Substitutions in a minibinder against BUD23

The target is BUD23, an rRNA methyltransferase and ribosome maturation factor.

Target sequence: MKPIISCSSQSICCFFSVVHSRMIEIQTQMSERAVELLNLPEGQPCFLLDVGCGSGLSGDYLSEEGHYWVGVDISNAMLDVALDREVEGDLLLGDMGQGMPFRPGTFDGCIR

Starting binder: RRFRVRKRLLSLSPDSATFLYTFYDPDGRVVRERLLELDFSRHDSLEAFFNLRDDDDDEPEPLIIRPVRR

This is the structural model for those sequences.
Amino acid sequence: MKPIISCSSQSICCFFSVVHSRMIEIQTQMSERAVELLNLPEGQPCFLLDVGCGSGLSGDYLSEEGHYWVGVDISNAMLDVALDREVEGDLLLGDMGQGMPFRPGTFDGCIR
Amino acid sequence: RRFRVRKRLLSLSPDSATFLYTFYDPDGRVVRERLLELDFSRHDSLEAFFNLRDDDDDEPEPLIIRPVRR
């Protein structure tokens, strides 16, 4: 049986660090591509909706790009993480399957 | 290059809320305004965690909004 965890703690730390960094990189790339598909106007702040925002990782990307966002998620546990991370967007806890609580035209774009 | 945003609660009722978002360029000029109108009337539970400025505090407090049930 070959252990996934190496015989030394040094090897375990390196493995977790590489896997953790790769997962963050993938999420960042997905957010970047989603924003590119929106074709947002350059040179102005956009008001964006992040549906299923989770802990705010995609929202962090939006904030770094100079945009403002409102995130919605049904998971109280995920939004608690976002609040602890002090994300810059505003957060809604709710089930969007009951419909969106926003008027049409509120946002310049929406990502999921 | 970052734009600054200010949020202002314009109205609050048992099943709705309206916020005005004002966006400023680095020179302090208003470049955009957006209304965020929330309608809770069709939701059993919806909580909003918005950071609003409080002139009496150094640190803003989140606003929690819940629909009134009855």
């Amino acid at each position: 049986m070959k252990p996934i965890i190496s015989c030394s703690s040094q090897s375990i730390c390196c493995f977790f660090s590489v896997v953790h960094s790769r997962m963050i990189e993938i999420q960042t790339q997905m957010s970047e591509r989603a924003v590119e598909l929106l074709n947002l106007p350059e040179g102005q702040p956009c008001f964006l909706l992040d549906v299923g925002c989770g802990s705010g990782l995609s929202g962090d990307y939006l904030s770094e790009e100079g945009h403002y966002w409102v995130g919605v998620d049904i998971s109280n546990a995920m939004l608690d993480v976002a609040l602890d991370r002090e994300v810059e967007g505003d957060l809604l806890l709710g089930d969007m399957g009951q419909g969106m609580p926003f008027r049409p035209g509120t946002f310049d774009g929406c990502i999921r | 290059r970052r734009f600054r945003v200010r949020k202002r609660l314009l109205s609050l009722s048992p099943d709705s809320a309206t916020f005005l978002y004002t966006f400023y360029d680095p020179d302090g000029r208003v470049v955009r305004e957006r209304l965020l109108e929330l309608d809770f009337s069709r939701h059993d539970s919806l909580e909003a965690f918005f950071n609003l400025r409080d002139d009496d505090d150094d640190e803003p407090e989140p606003l929690i909004i819940r629909p009134v049930r009855r």

All structures and changes in binding described here are computed predictions, untested by experiment.

Q: In round 1, how does V5T+V30P+D44E+A48G affect recognition of the target? Binder V5 rests on target Y68, while the other three make little or no contact.

A: Predicted recognition is essentially unchanged, so the starting design remains the incumbent. Threonine, similar in size to valine, keeps the contact. Binder E44 hydrogen-bonds through its backbone to target Q98, without evident benefit.

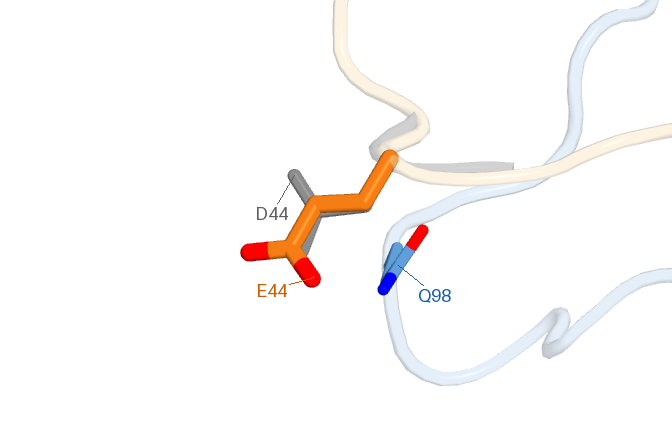
D44E beside target Q98, with the old side chain gray, the new one orange and target residues blue. Dashes in these pictures mark polar contacts in a single prediction; the text follows the consensus of the predictions, so the two can differ.

Q: Is Y21R+L35I+S45G+F49Y predicted to bind better or worse than the incumbent? Binder Y21, on strand 2, touches target F47 and Y68 and hydrogen-bonds to D90. Binder F49, on strand 4, lies against target L83 and L91.

A: Better, by prediction, and it becomes the incumbent. The pose shifts, and binder R21 forms a salt bridge with target D90 while Y49 keeps phenylalanine's contacts. Charge pairing plausibly helps, though no substitution is isolated.

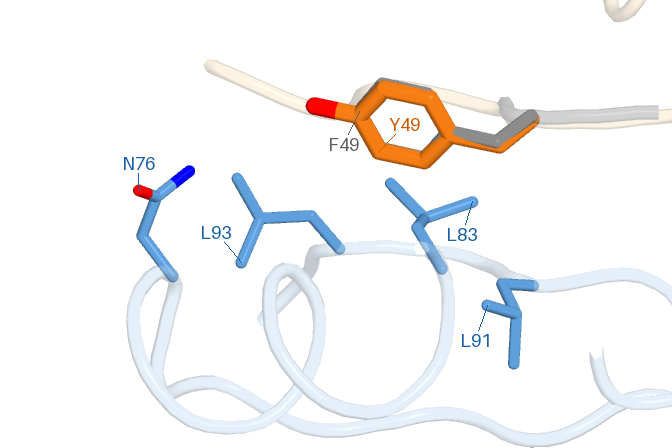
F49Y among target N76, L83, L91 and L93.

Q: Is L36K+L46H a downgrade? Binder L36, on strand 3, touches target Y68, and the binder's loop residue L46 meets target L92 and P101.

A: Yes, a large predicted downgrade. No reliable pose emerges, so the contacts are unknown, but polar replacements probably suit these hydrophobic surfaces poorly.

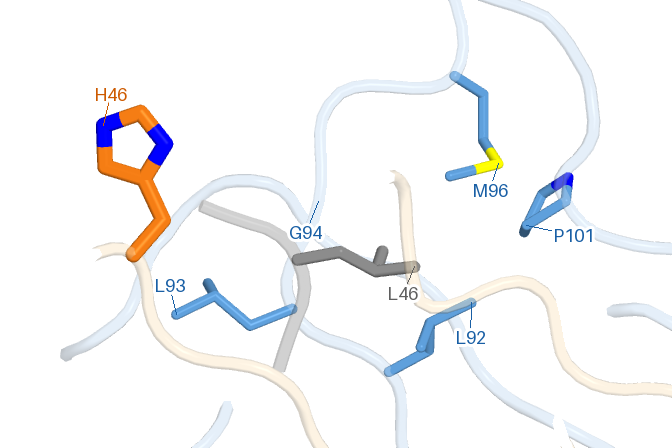
L46H laid onto the earlier pose, near target L92, M96 and P101.

Q: Is H43I+N51W predicted to be a stronger binder, a weaker one or unchanged? Binder H43 sits against the target loop at Q98, G99 and P101, and the backbone of binder N51 hydrogen-bonds to target D90.

A: A stronger binder in the model, and the new incumbent. Binder I43 extends its coverage to target G94, D95 and M96, while W51 adds hydrogen bonds to the target backbone at V87 and G89. Either gain could be responsible.

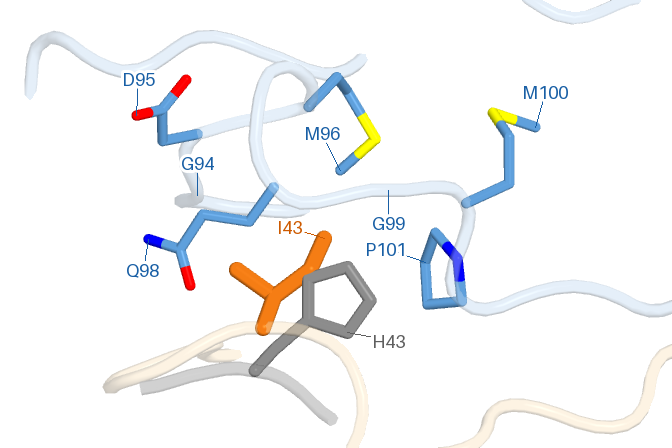
H43I against the target loop from G94 to P101.

Q: What does E37D+I64R do to the computed strength of the complex? Binder E37, on strand 3, leans on target R103, while binder I64 has no lasting contact.

A: It is predicted to weaken it. Binder D37 gains a salt bridge with target R103, but binder L36, R42 and I43 each lose a contact. The shorter acid may disturb nearby packing.

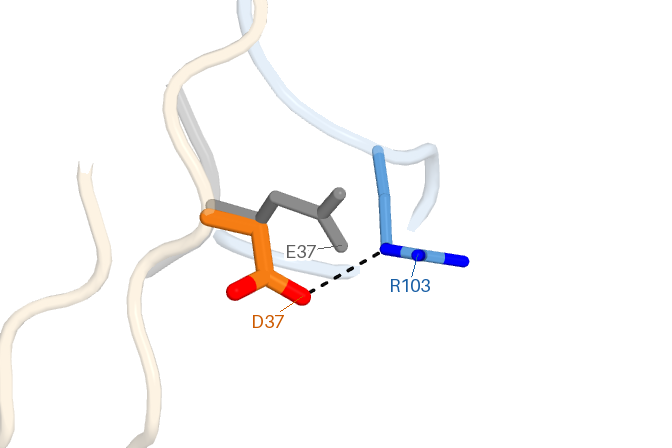
E37D beside target R103.

Q: How does K7Y+F23W+R34Q+I43Y affect recognition? Binder K7 reaches target Y68 and E88, F23 nestles against target P45, F47, H67 and Y68, R34 pairs with target D108, and I43 covers the target loop.

A: Predicted recognition suffers greatly. The pose moves, neutral Q34 forfeits the binder's salt bridge to target D108, and binder Y43 covers less of the loop. Binder R21 also loses its bridge, so the damage is probably shared.

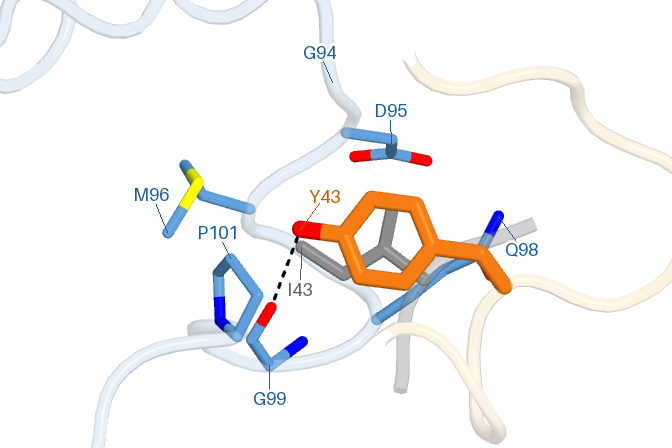
I43Y near target G94, G99 and P101.

Q: Is R21H+Y49I expected to bind better or worse? Binder R21 pairs with target D90, and Y49 lies on target L83 and L91.

A: Much worse, the prediction says. Histidine, shorter and mostly neutral, makes no salt bridge. Isoleucine keeps the backbone hydrogen bond to target L91 but stops packing against it. Both losses may matter.

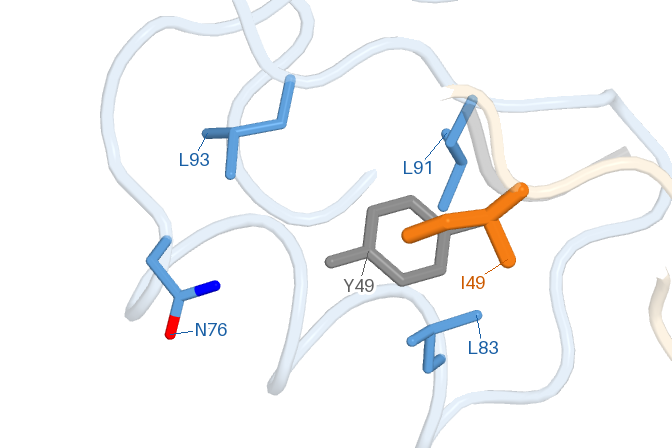
Y49I near target L83 and L91.

Q: Should E33A+E47K+F50H count as a downgrade? Binder E33 grazes target F47. On the binder's fourth strand, E47 pairs backbones with target L93, and F50 covers target V70, D90 and L92.

A: Yes, a steep computed downgrade. Binder K47 keeps the backbone pairing, but the pose shifts and H50 moves to target L83 and L91. Losing phenylalanine's hydrophobic fit is a likely cause.

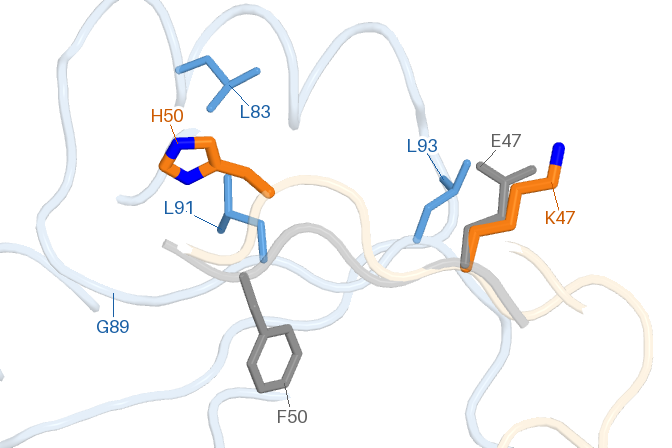
F50H+E47K near target L83, L91 and L93, with the old binder laid onto the new pose.

Q: Where does the prediction place R2P+R21Y: stronger, weaker or unchanged? Binder R2 only brushes target E88, whereas R21 bridges to target D90.

A: Weaker, as modelled. Binder P2 makes no stable contact, and Y21 offers target D90 a neutral hydrogen bond, probably a poorer match than a positive charge.

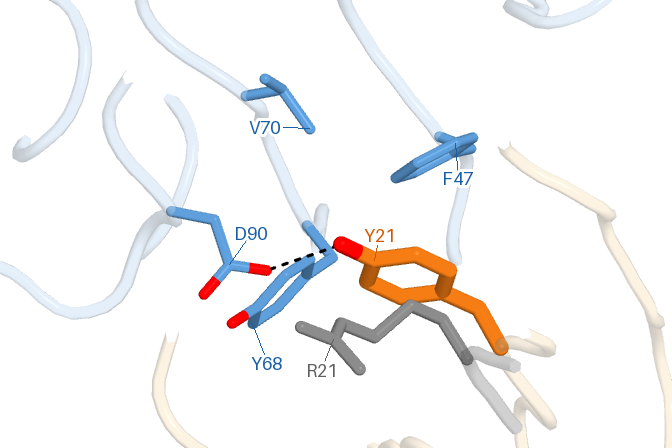
R21Y among target F47, Y68, V70 and D90.

Q: What does R21Y+E37D do to the complex? The old binder residues engage target D90 and R103, respectively.

A: It lowers the predicted strength. The pose shifts, and the bridge gained to target R103 apparently cannot offset the one lost to D90.

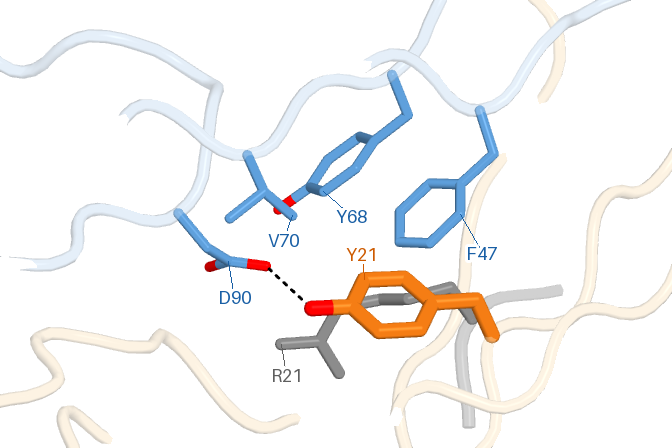
R21Y beside target Y68 and D90.

Q: How does recognition respond to E37D+I43Q+D44P+E59D? Binder E37 touches target R103, I43 spans the target loop, D44 hydrogen-bonds through its backbone to target Q98, and E59 has no steady partner.

A: Computed recognition falls sharply. Binder Q43 reaches only target D95 and Q98, and P44, lacking a backbone NH, loses its hydrogen bond. A poorer fit between the loops seems likely.

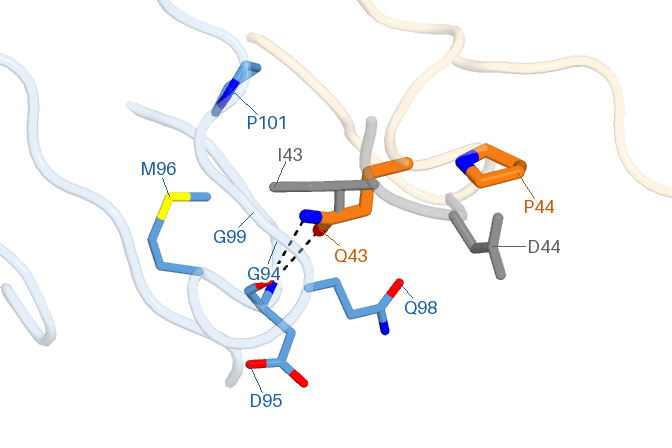
I43Q+D44P near target D95, Q98 and P101.

Q: Is R21Y+Y49F+W51N, which restores starting residues, predicted to bind better or worse? Binder R21 pairs with target D90, Y49 meets target L83 and L91, and W51 hydrogen-bonds to target V87 and G89.

A: Worse, by prediction. Binder F49 keeps tyrosine's contacts, so the lost salt bridge and tryptophan's lost hydrogen bonds are the likelier causes.

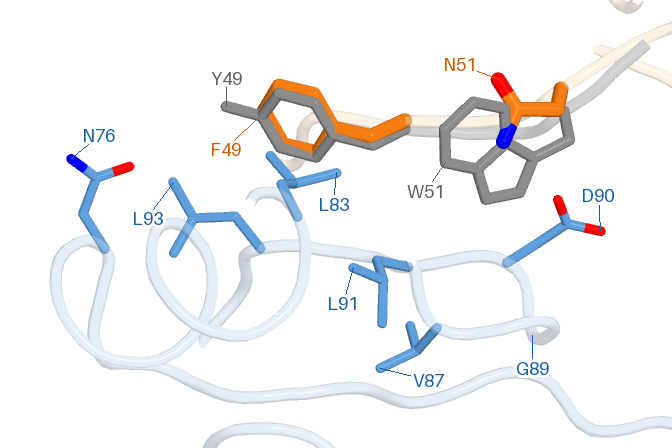
Y49F+W51N near target L83, V87, G89 and L91.

Q: Is F3Y+I43Q+F50G+W51N a step down? Binder F3 touches target P45, I43 covers the target loop, and F50 and W51 meet the target around D90.

A: Yes, a large one in the model. Binder Y3 gains a hydrogen bond to target G43, but Q43 retains only target Q98, and binder G50 and N51 almost disengage. Glycine removes a hydrophobic ring and may also loosen the strand.

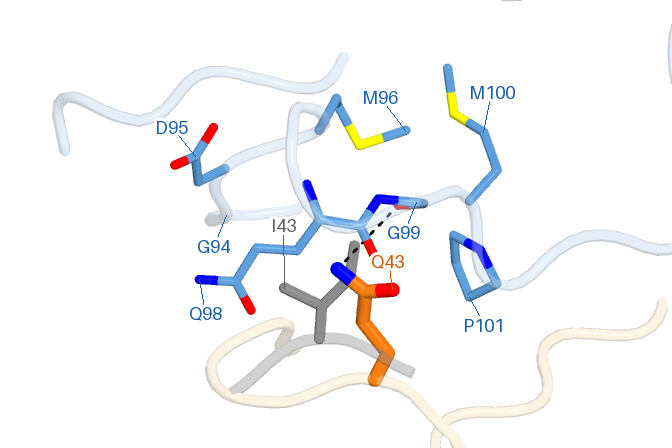
I43Q beside target G94, Q98 and P101.

Q: Does the prediction sort Y49M+F50W as stronger, weaker or unchanged? Binder Y49 pairs backbones with target L91, and F50 rests on target V70, D90 and L92.

A: Far weaker, as computed. In a shifted pose, binder M49 touches target L93 and loses the backbone pairing, while W50 misses target L92. Both replacements are hydrophobic, which suggests that shape matters too.

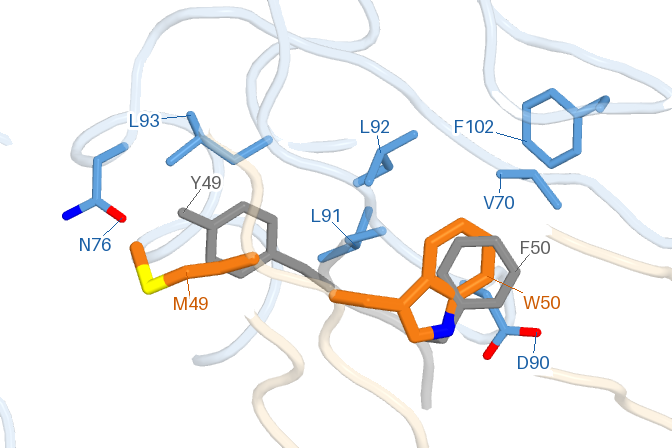
Y49M+F50W near target V70, L91, L92 and L93, with the old binder laid onto the new pose.

Q: What does V5T+K7Q+I64R do to the computed strength of the complex? Binder K7, on strand 1, touches target Y68 and the E88 backbone. The other two have no persistent contact.

A: It is predicted to strengthen it, and this variant becomes the incumbent. Binder Q7 hydrogen-bonds to target D90, and R32 gains a hydrogen bond to target Q44. Binder T5 and R64 stay unengaged, making glutamine's amide a plausible but unproven contributor.

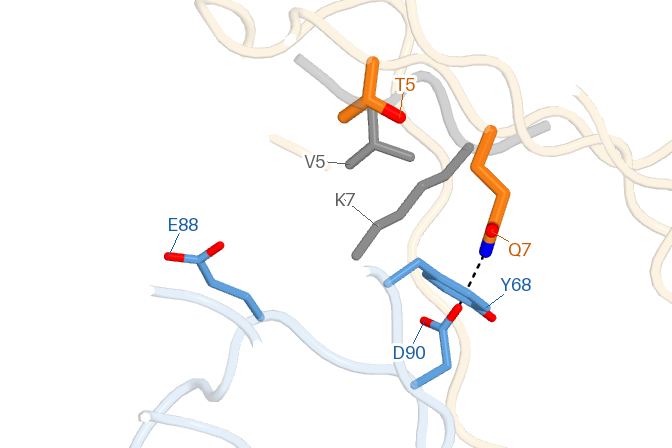
K7Q+V5T with target Y68, E88 and D90.

Q: How does F3V+R42N+G45L+R53N affect recognition? Binder F3 covers target G43 and P45, R42 holds target M100 and P101, G45 skims target L93, and R53 hydrogen-bonds to target E88.

A: Predicted recognition suffers. Binder L45 gains packing against target L92 and M96, but the three shortened side chains largely lose their partners, probably for lack of reach.

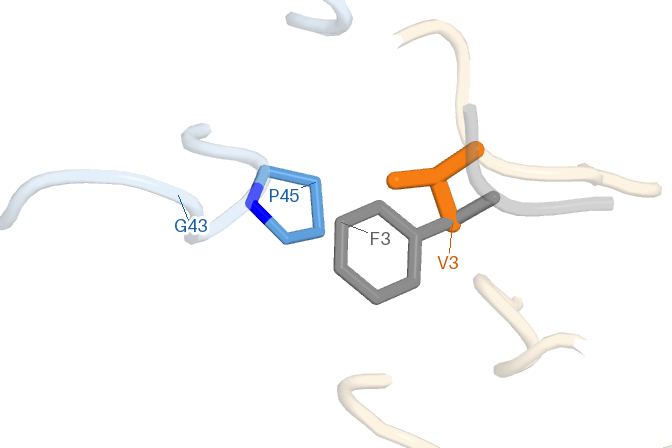
F3V beside target G43 and P45.

Q: Is R21Y+D55E expected to bind better or worse? Binder R21 lies on target F47 and Y68 and pairs with D90, while binder D55 has no regular contact.

A: Far worse, by prediction. Binder Y21 keeps the aromatic contacts but trades the salt bridge for a hydrogen bond, and binder E55 stays unengaged. Every round restoring this tyrosine loses ground, which points to arginine's charge.

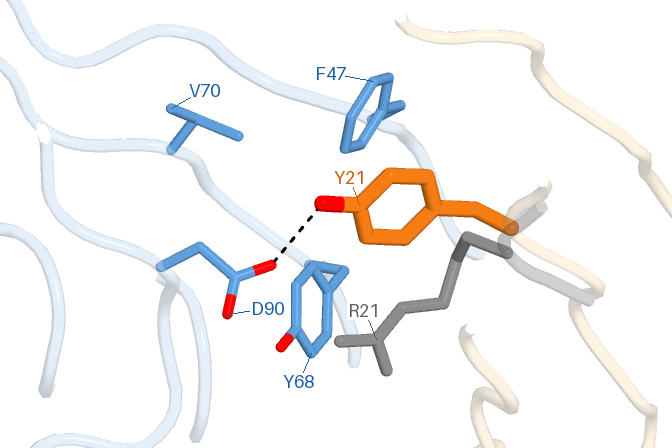
R21Y with target F47, Y68 and D90.

The best design comes from round 15 and is predicted to bind far better than the start. It carries Y21R+L35I+S45G+F49Y, H43I+N51W and V5T+K7Q+I64R.

Final binder: RRFRTRQRLLSLSPDSATFLRTFYDPDGRVVRERILELDFSRIDGLEAYFWLRDDDDDEPEPLRIRPVRR

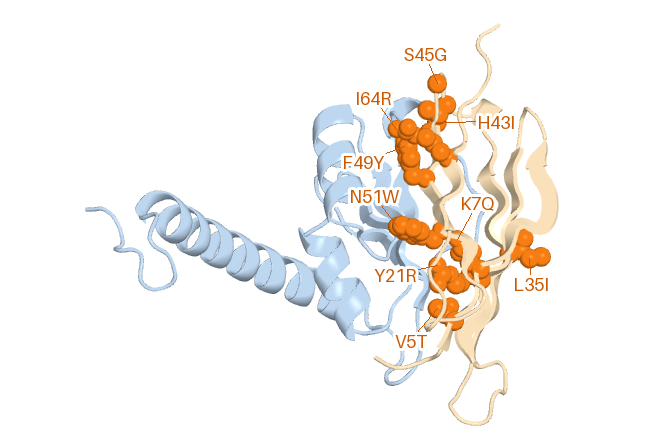
The final complex, with the target pale blue, the binder pale orange and side chains that differ from the start as orange spheres.

Because substitutions come in groups, the preference at any one position is an inference. The predictions favor arginine at binder position 21 to pair with target D90, with Q7 alongside, and binder R32 and R34 to pair with target D108. They also favor well-fitted hydrophobic side chains on the binder: F3 and F23 around target P45, leucines at 36, 38 and 46, and isoleucine at 43 across the target's G94 to P101 loop. On binder strand 4, they favor backbone pairing with target L91 and L93, supported by the binder's aromatic Y49, F50 and W51.

The binder changes that the predictions disfavor are tyrosine or histidine at 21, polar residues at 36 and 46 together, glutamine or tyrosine at 43, nonaromatic residues at 49, and histidine, glycine or tryptophan at 50. Variants with aspartate at 37 also fare worse despite an added salt bridge, so a new contact has to be weighed against those lost around it.